A lone aspartate sits on a loop at the edge of our binding site, which is otherwise helical and rich in arginine. It belongs to an FCD domain-containing protein from Paracoccus, and our binder is a 63-residue miniprotein. Every structure and outcome here comes from computation, and none has been measured.

Here is the target: MTSDPKTLLDLFEALAEIEALCATLAAQRARASDLRRLEDALRRMEVAAPPEYPQLNLDFHDRVCRMSRNGELARLACGLRHRLAPLRHVQLAHADRQERSMREHQALVDAIGVRDGPLAGSIMRAHQRIAMREVLFLHEPSAV

And here is the starting binder: MRRYLSGFSRRKWKALRRMFSFLSDEELLDFVADQGYHNPDELTQEDFEDILDALERIREERR

Backbone model:
Amino acid sequence: MTSDPKTLLDLFEALAEIEALCATLAAQRARASDLRRLEDALRRMEVAAPPEYPQLNLDFHDRVCRMSRNGELARLACGLRHRLAPLRHVQLAHADRQERSMREHQALVDAIGVRDGPLAGSIMRAHQRIAMREVLFLHEPSAV
Amino acid sequence: MRRYLSGFSRRKWKALRRMFSFLSDEELLDFVADQGYHNPDELTQEDFEDILDALERIREERR
């Protein structure tokens, strides 16, 4: 993973917008069985040991994107997400970040469950922007 | 351009409370009012995006 700040900003911006669109479409297109599986994924994350959480987070986001029922969007999101995964794993190793992340995930799942596409998209975009800001903060070597 | 979806404001407010639960309800209402929004039942999608952007900056100022 390159440490160039512009490349990181570009990656996060692209991921945030593509996953927001995926969440919007997921709210519109998910079947009842998809919603049940998403809720199960969320519960698994809620009880996960801290070292398990980063991988479960990748799996959760992949599921949301596949629920868009657009294979091309899901593939693009998957590629971007995996390029950022090493930095996200470091960020997500902190238990207080995992707790905040879970609140964001719960809000997203609730919006998808009630079929509110615009709300689901907005929550996903904000979730990714929050992650971006925290990764960039941790990436600066001058921070104590 | 759509500014508003009927019945949407209640869900937006619930989402804000969940995502930013480190703020009390009073603190969240005060913050939202400082952005110019005094009635959670009247938030448009654009209003919600603006509030989210401002709240995201608060999270950045915490460790």

The binder's first helix brings Arg11 to that aspartate, the target's Asp116, and Arg18 to its Asp110, while Ala15 and Met19 rest on its Ile123. The binder's third helix runs along the target from Pro118 to Arg133. Each candidate is made from the running best and compared with it, beginning with this design.

We begin by changing the binder's phenylalanine 8 to asparagine and methionine 19 to tyrosine. Predicted affinity falls sharply. Phe8 only grazes the target's Asp116, but Met19 lies against its Glu104, Ala107 and Ile123, where a rigid ring may fit less easily than a flexible chain. The candidate has no reliable pose, so that remains an inference.

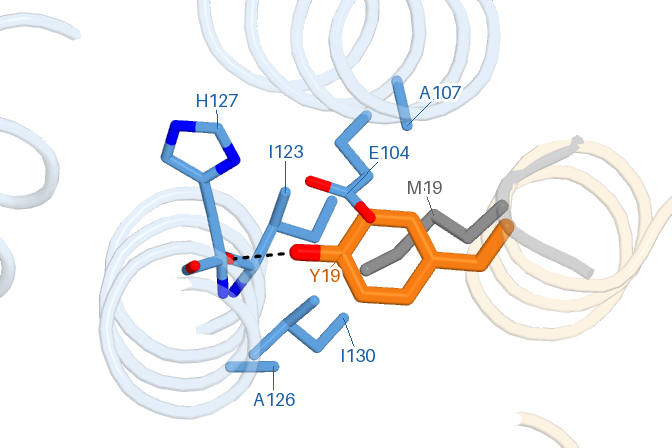
Methionine 19 to tyrosine near the target's Glu104, Ala107 and Ile123, with the old side chain gray, the new one orange and target residues blue. Each close-up shows one of several predicted models, with close polar atoms joined by dashes; a bond that most other predictions lack is treated as absent in the text.

Next, methionine 19 to arginine comes with aspartate 53 to glutamine, and the pair ranks far worse. Arginine would bring charge to the target's nonpolar Ala107 and Ile123, while glutamine removes an acid just within reach of its Arg129 and Arg133. Either could cost something, and the pose is too uncertain to say which.

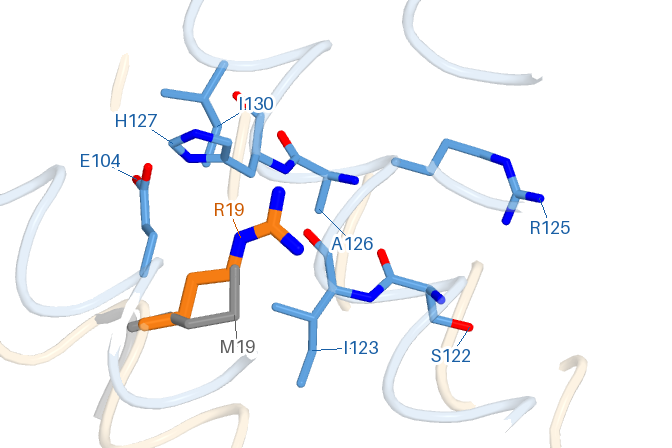
Methionine 19 to arginine, laid onto the earlier design's pose, near the target's Glu104, Ile123 and Ala126.

Arginine 18 to tyrosine, together with serine 21 to leucine, is expected to hurt. Tyrosine cannot form Arg18's salt bridge to the target's Asp110, and leucine lacks the hydroxyl of Ser21, which hydrogen-bonds to its Arg103. No dependable pose emerges to show what replaces them.

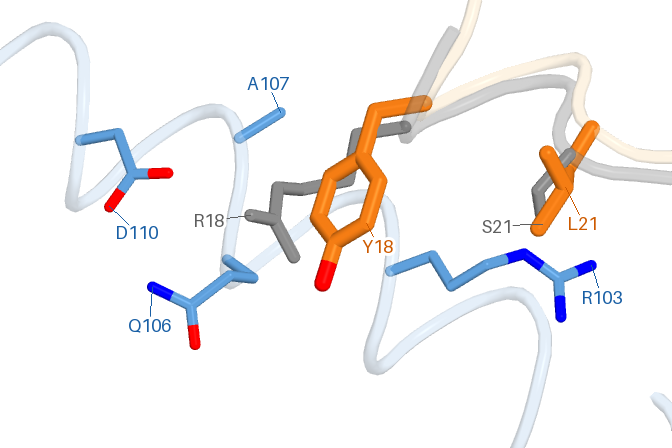
Arginine 18 to tyrosine and serine 21 to leucine, with the target's Arg103, Gln106, Ala107 and Asp110.

Now take phenylalanine 8 to isoleucine, arginine 11 to lysine and phenylalanine 48 to leucine. The predicted effect is strongly negative, and the pose is unresolved. Lysine keeps the charge facing the target's Asp116 but has less reach and fewer hydrogen-bond donors. Leucine offers less surface than Phe48 to the target's Leu119 and Ser122. Even conservative replacements may disturb a close fit.

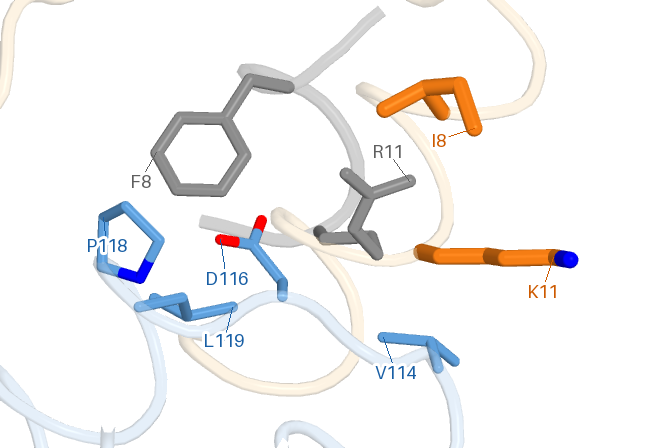
Arginine 11 to lysine and phenylalanine 8 to isoleucine, near the target's Val114, Asp116, Pro118 and Leu119.

Pairing serine 21 to lysine with phenylalanine 48 to leucine is predicted to be highly deleterious. Lysine would put a positive charge beside the target's Arg103, and the ring against its Leu119 disappears again. Suspicion of Leu48 grows, though it is not tested alone and the placement is again uncertain.

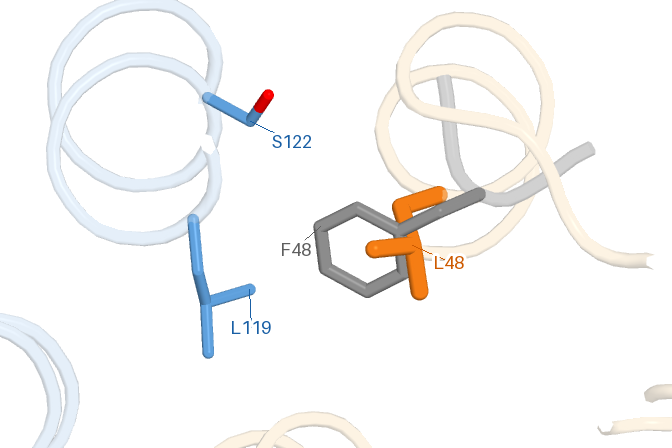
Phenylalanine 48 to leucine beside the target's Leu119 and Ser122.

The next candidate combines phenylalanine 8 to isoleucine, methionine 19 to phenylalanine and leucine 52 to methionine. It ranks worse. All three positions stay hydrophobic, including 52, which faces the target's Ser122 and Ala126. Shape may therefore matter as well as greasiness, but we have no trustworthy pose to check.

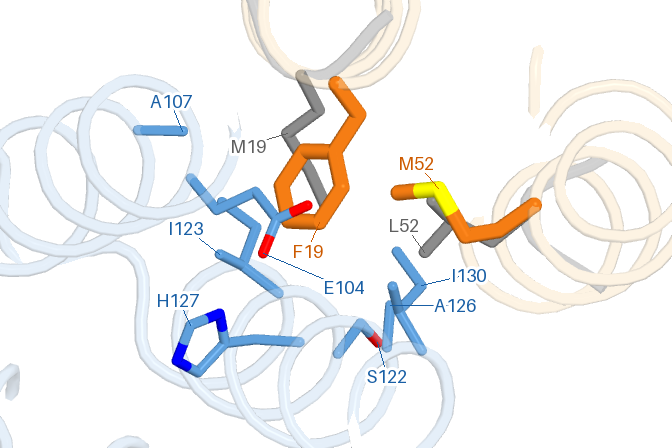
Methionine 19 to phenylalanine and leucine 52 to methionine, near the target's Ala107, Ser122, Ile123 and Ala126.

With leucine 5 to serine, phenylalanine 22 to glutamine and glutamate 60 to lysine, predicted affinity falls. Lysine gives up Glu60's salt bridge to the target's Arg133. The two loop residues have no lasting target contact, although they might support the binder's own fold. Without a settled pose, the cause stays open.

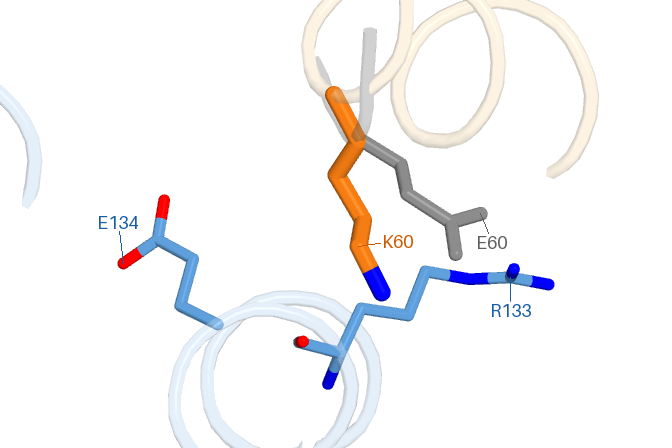
Glutamate 60 to lysine, laid onto the earlier design's pose, near the target's Arg133 and Glu134.

Arginine 18 to isoleucine, glutamine 45 to tyrosine and phenylalanine 48 to tyrosine together rank far worse. The charge that pairs with the target's Asp110 goes, a bulky ring arrives by its Pro118, and a hydroxyl is added near its Leu119. Each is a plausible liability, and none can be checked against a reliable pose.

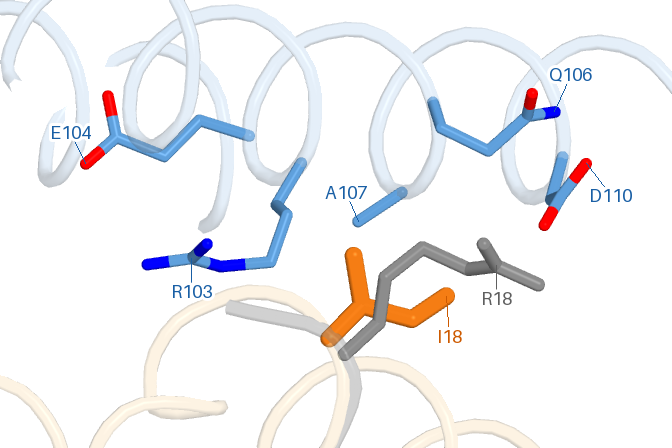
Arginine 18 to isoleucine, laid onto the earlier design's pose, near the target's Arg103, Gln106, Ala107 and Asp110.

Consider methionine 19 to tyrosine, phenylalanine 48 to aspartate and leucine 52 to glutamine. These are expected to hurt badly, and the binder finds no clear placement. The original side chains cover the target's Ala107, Leu119, Ile123 and Ala126. Polar groups are costly to bury against such a surface, which probably contributes.

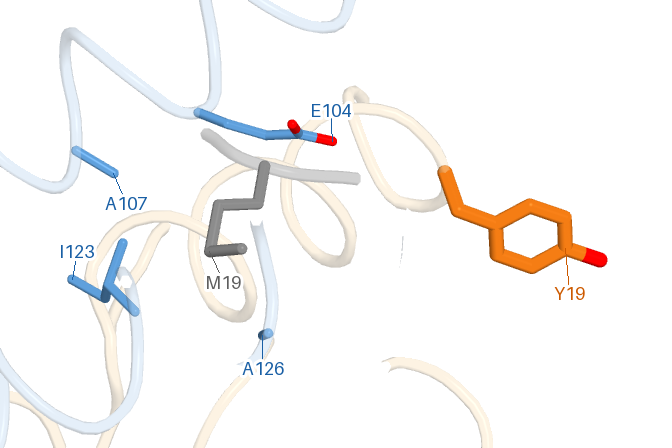
Methionine 19 to tyrosine, laid onto the earlier design's pose, with the target's Glu104, Ala107, Ile123 and Ala126.

We turn to leucine 52 to valine and arginine 59 to glutamate. Predicted affinity rises. Arg59 pairs with the target's Glu104, but sits close to its Arg97, Arg100 and Arg103. Glu59 trades that repulsion for a salt bridge to Arg100. The smaller Val52 only brushes the target's Ala126, which the binder's Met19 now reaches. The charge reversal is the likelier explanation, though it is not isolated. Both replacements enter the running best.

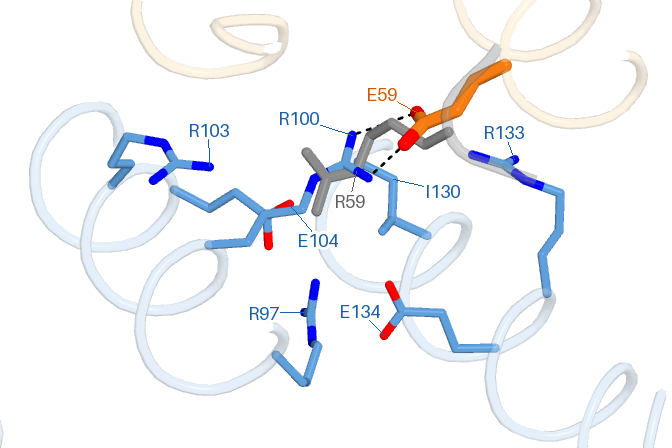
Arginine 59 to glutamate among the target's Arg97, Arg100, Arg103 and Glu104.

Serine 21 to proline, leucine 23 to methionine and isoleucine 58 to glutamate are predicted to be beneficial. Pro21 loses serine's hydrogen bond but still leans on the target's Arg103, and may stiffen the loop. Positions 23 and 58 stay off the target. The pose shifts: the backbone of the binder's Met19 switches its hydrogen bond from Arg100 to Arg103, and Phe48 takes over the target's Ile123 from Ala15 and Met19. All three replacements carry forward.

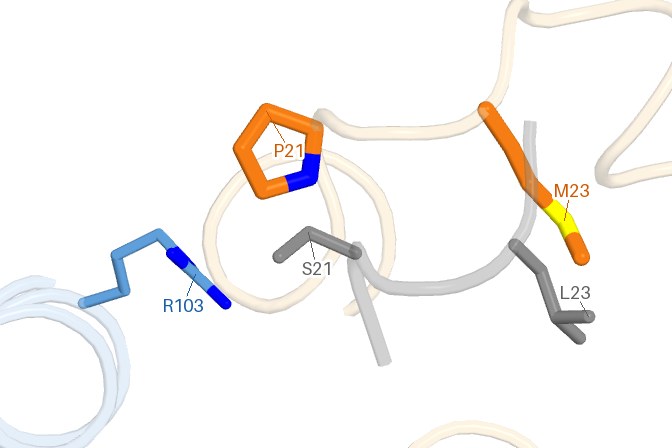
Serine 21 to proline and leucine 23 to methionine, with the target's Arg103.

Glycine 7 to glutamate, glutamate 26 to aspartate and threonine 44 to aspartate come next, and are predicted to be neutral. None of these positions holds a contact with the target before or after, which fits that result. The running best is unchanged.

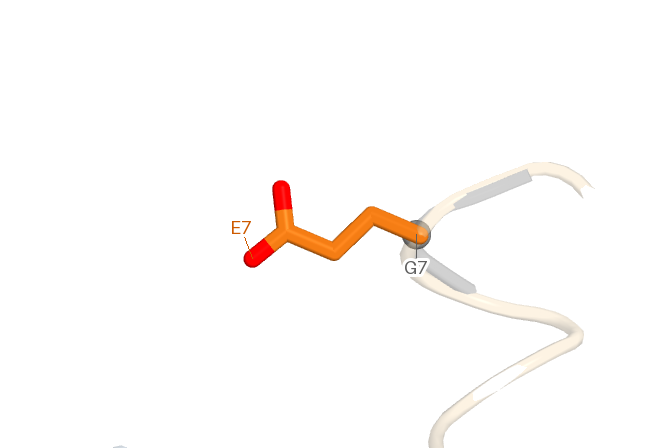
Glycine 7 to glutamate, with no target residue near enough to draw.

For serine 6 to aspartate with arginine 11 to alanine, the predicted effect is negative. Position 6 stays clear of the target, but Ala11 loses the salt bridge and packing with its Asp116 and merely skims Leu119. The pose shifts, and the binder's Phe48 leaves the target's Ile123. Losing the arginine is the probable cause, and neither replacement is kept.

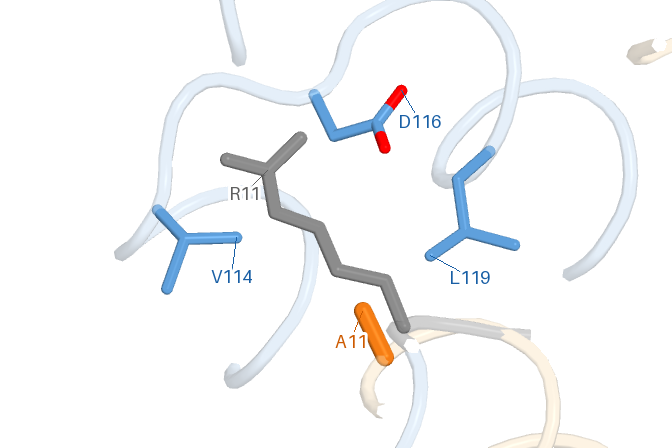
Arginine 11 to alanine near the target's Val114, Asp116 and Leu119.

Phenylalanine 8 to arginine and glutamine 45 to proline are expected to help. Arg8 makes no persistent contact in this model. Pro45 gives up glutamine's hydrogen bonds to the target's Ser122 and Pro118 backbone, and hardly meets Ser122. The contacts do not explain the gain, though proline can suit the beginning of a helix. This becomes the running best.

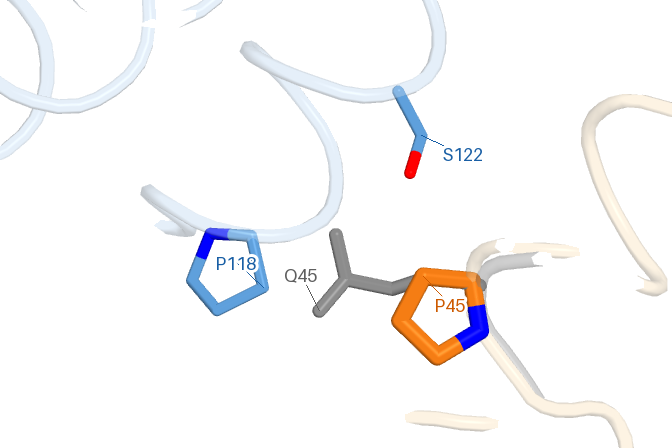
Glutamine 45 to proline beside the target's Pro118 and Ser122.

Now we change glycine 7 to glutamate, aspartate 50 to alanine and glutamate 60 to arginine. The candidate ranks better. In the running best, Glu60 pairs with the target's Arg100 but lies near its acidic Asp96 and Glu134. Arg60 loses both that attraction and that repulsion, and approaches the like-charged Arg133, so the balance is unclear. Glu7 stays off the target and Ala50 only grazes its Arg129, but both generally favor a helix more than the residues they replace. We keep all three.

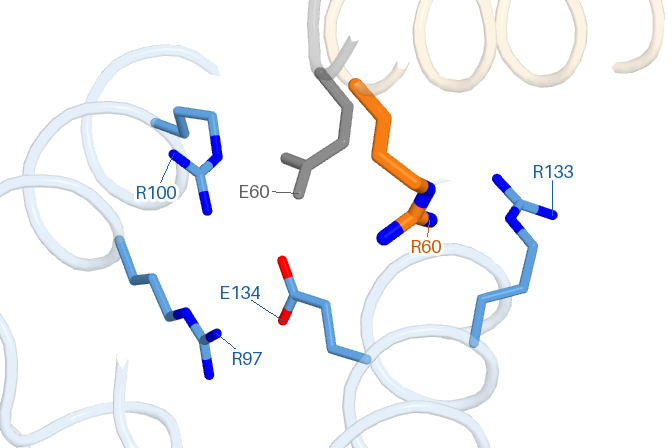
Glutamate 60 to arginine among the target's Arg97, Arg100, Arg133 and Glu134.

Arginine 11 to alanine, this time with proline 45 to glutamine, is predicted to be deleterious. Gln45 recovers its hydrogen bonds, but Ala11 loses the packing on the target's Val114 and the salt bridge to Asp116. The binder's Arg8, which also pairs with Asp116 in the running best, lets go too. Two declines with Ala11 suggest that this arginine matters, although undoing the proline may contribute. Both replacements are dropped.

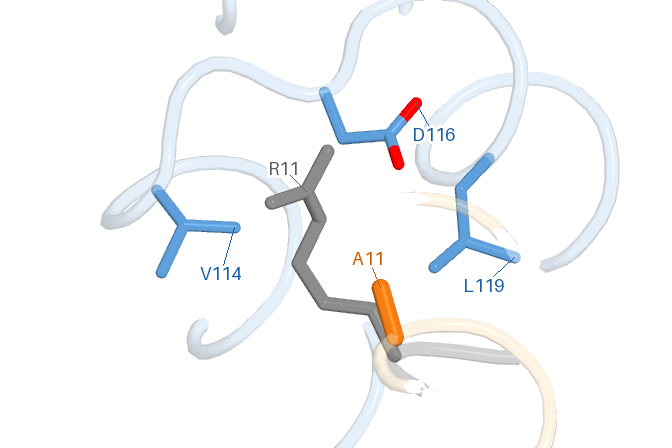
Arginine 11 to alanine, with the target's Val114, Asp116 and Leu119.

The best design overall is thus the one that gains Glu7, Ala50 and Arg60, on top of Arg8, Pro21, Met23, Pro45, Val52, Glu58 and Glu59. It ranks far better than the start, with a confidently predicted interface.

Its sequence is: MRRYLSERSRRKWKALRRMFPFMSDEELLDFVADQGYHNPDELTPEDFEAIVDALEREERERR

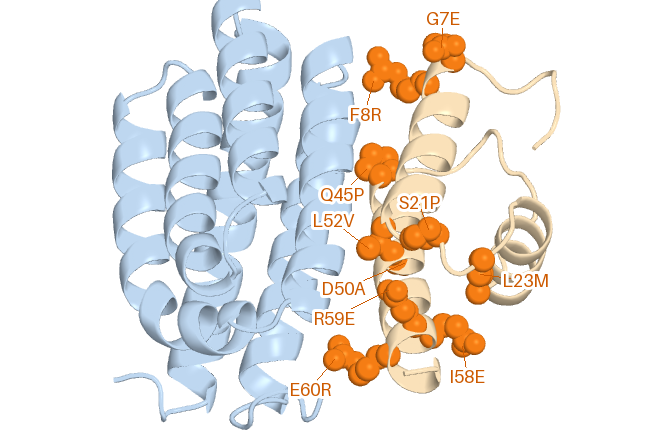
The whole final complex, with the target pale blue, the binder pale orange and side chains that differ from the start as orange spheres.

So what does this target want? The predictions favor positive charge on the binder's first helix, with Arg8 and Arg11 at the target's Asp116 and Arg18 at its Asp110. They favor a nonpolar middle: the binder's flexible Met19 on Ala107 and Glu104, its aromatic Phe48 on Leu119 and Ile123, its small Val52 on Ala126, and its Pro21 against Arg103.

Along the binder's third helix, they favor acids facing the target's arginines. Glu49 pairs with Arg125 and Arg129, Asp53 with Arg129 and Arg133, Glu56 with Arg133, and Glu59, in the final pose, with Arg103. The binder's Arg60 and Arg63 remain near like charges, so that pattern does not extend to its very end.

The predictions argue against removing arginine at binder positions 11 or 18, putting rings or charge at 19, replacing Phe48, or pointing an arginine from 59 into the target's basic cluster. Since replacements always come in groups, each preference remains an inference for experiment to test.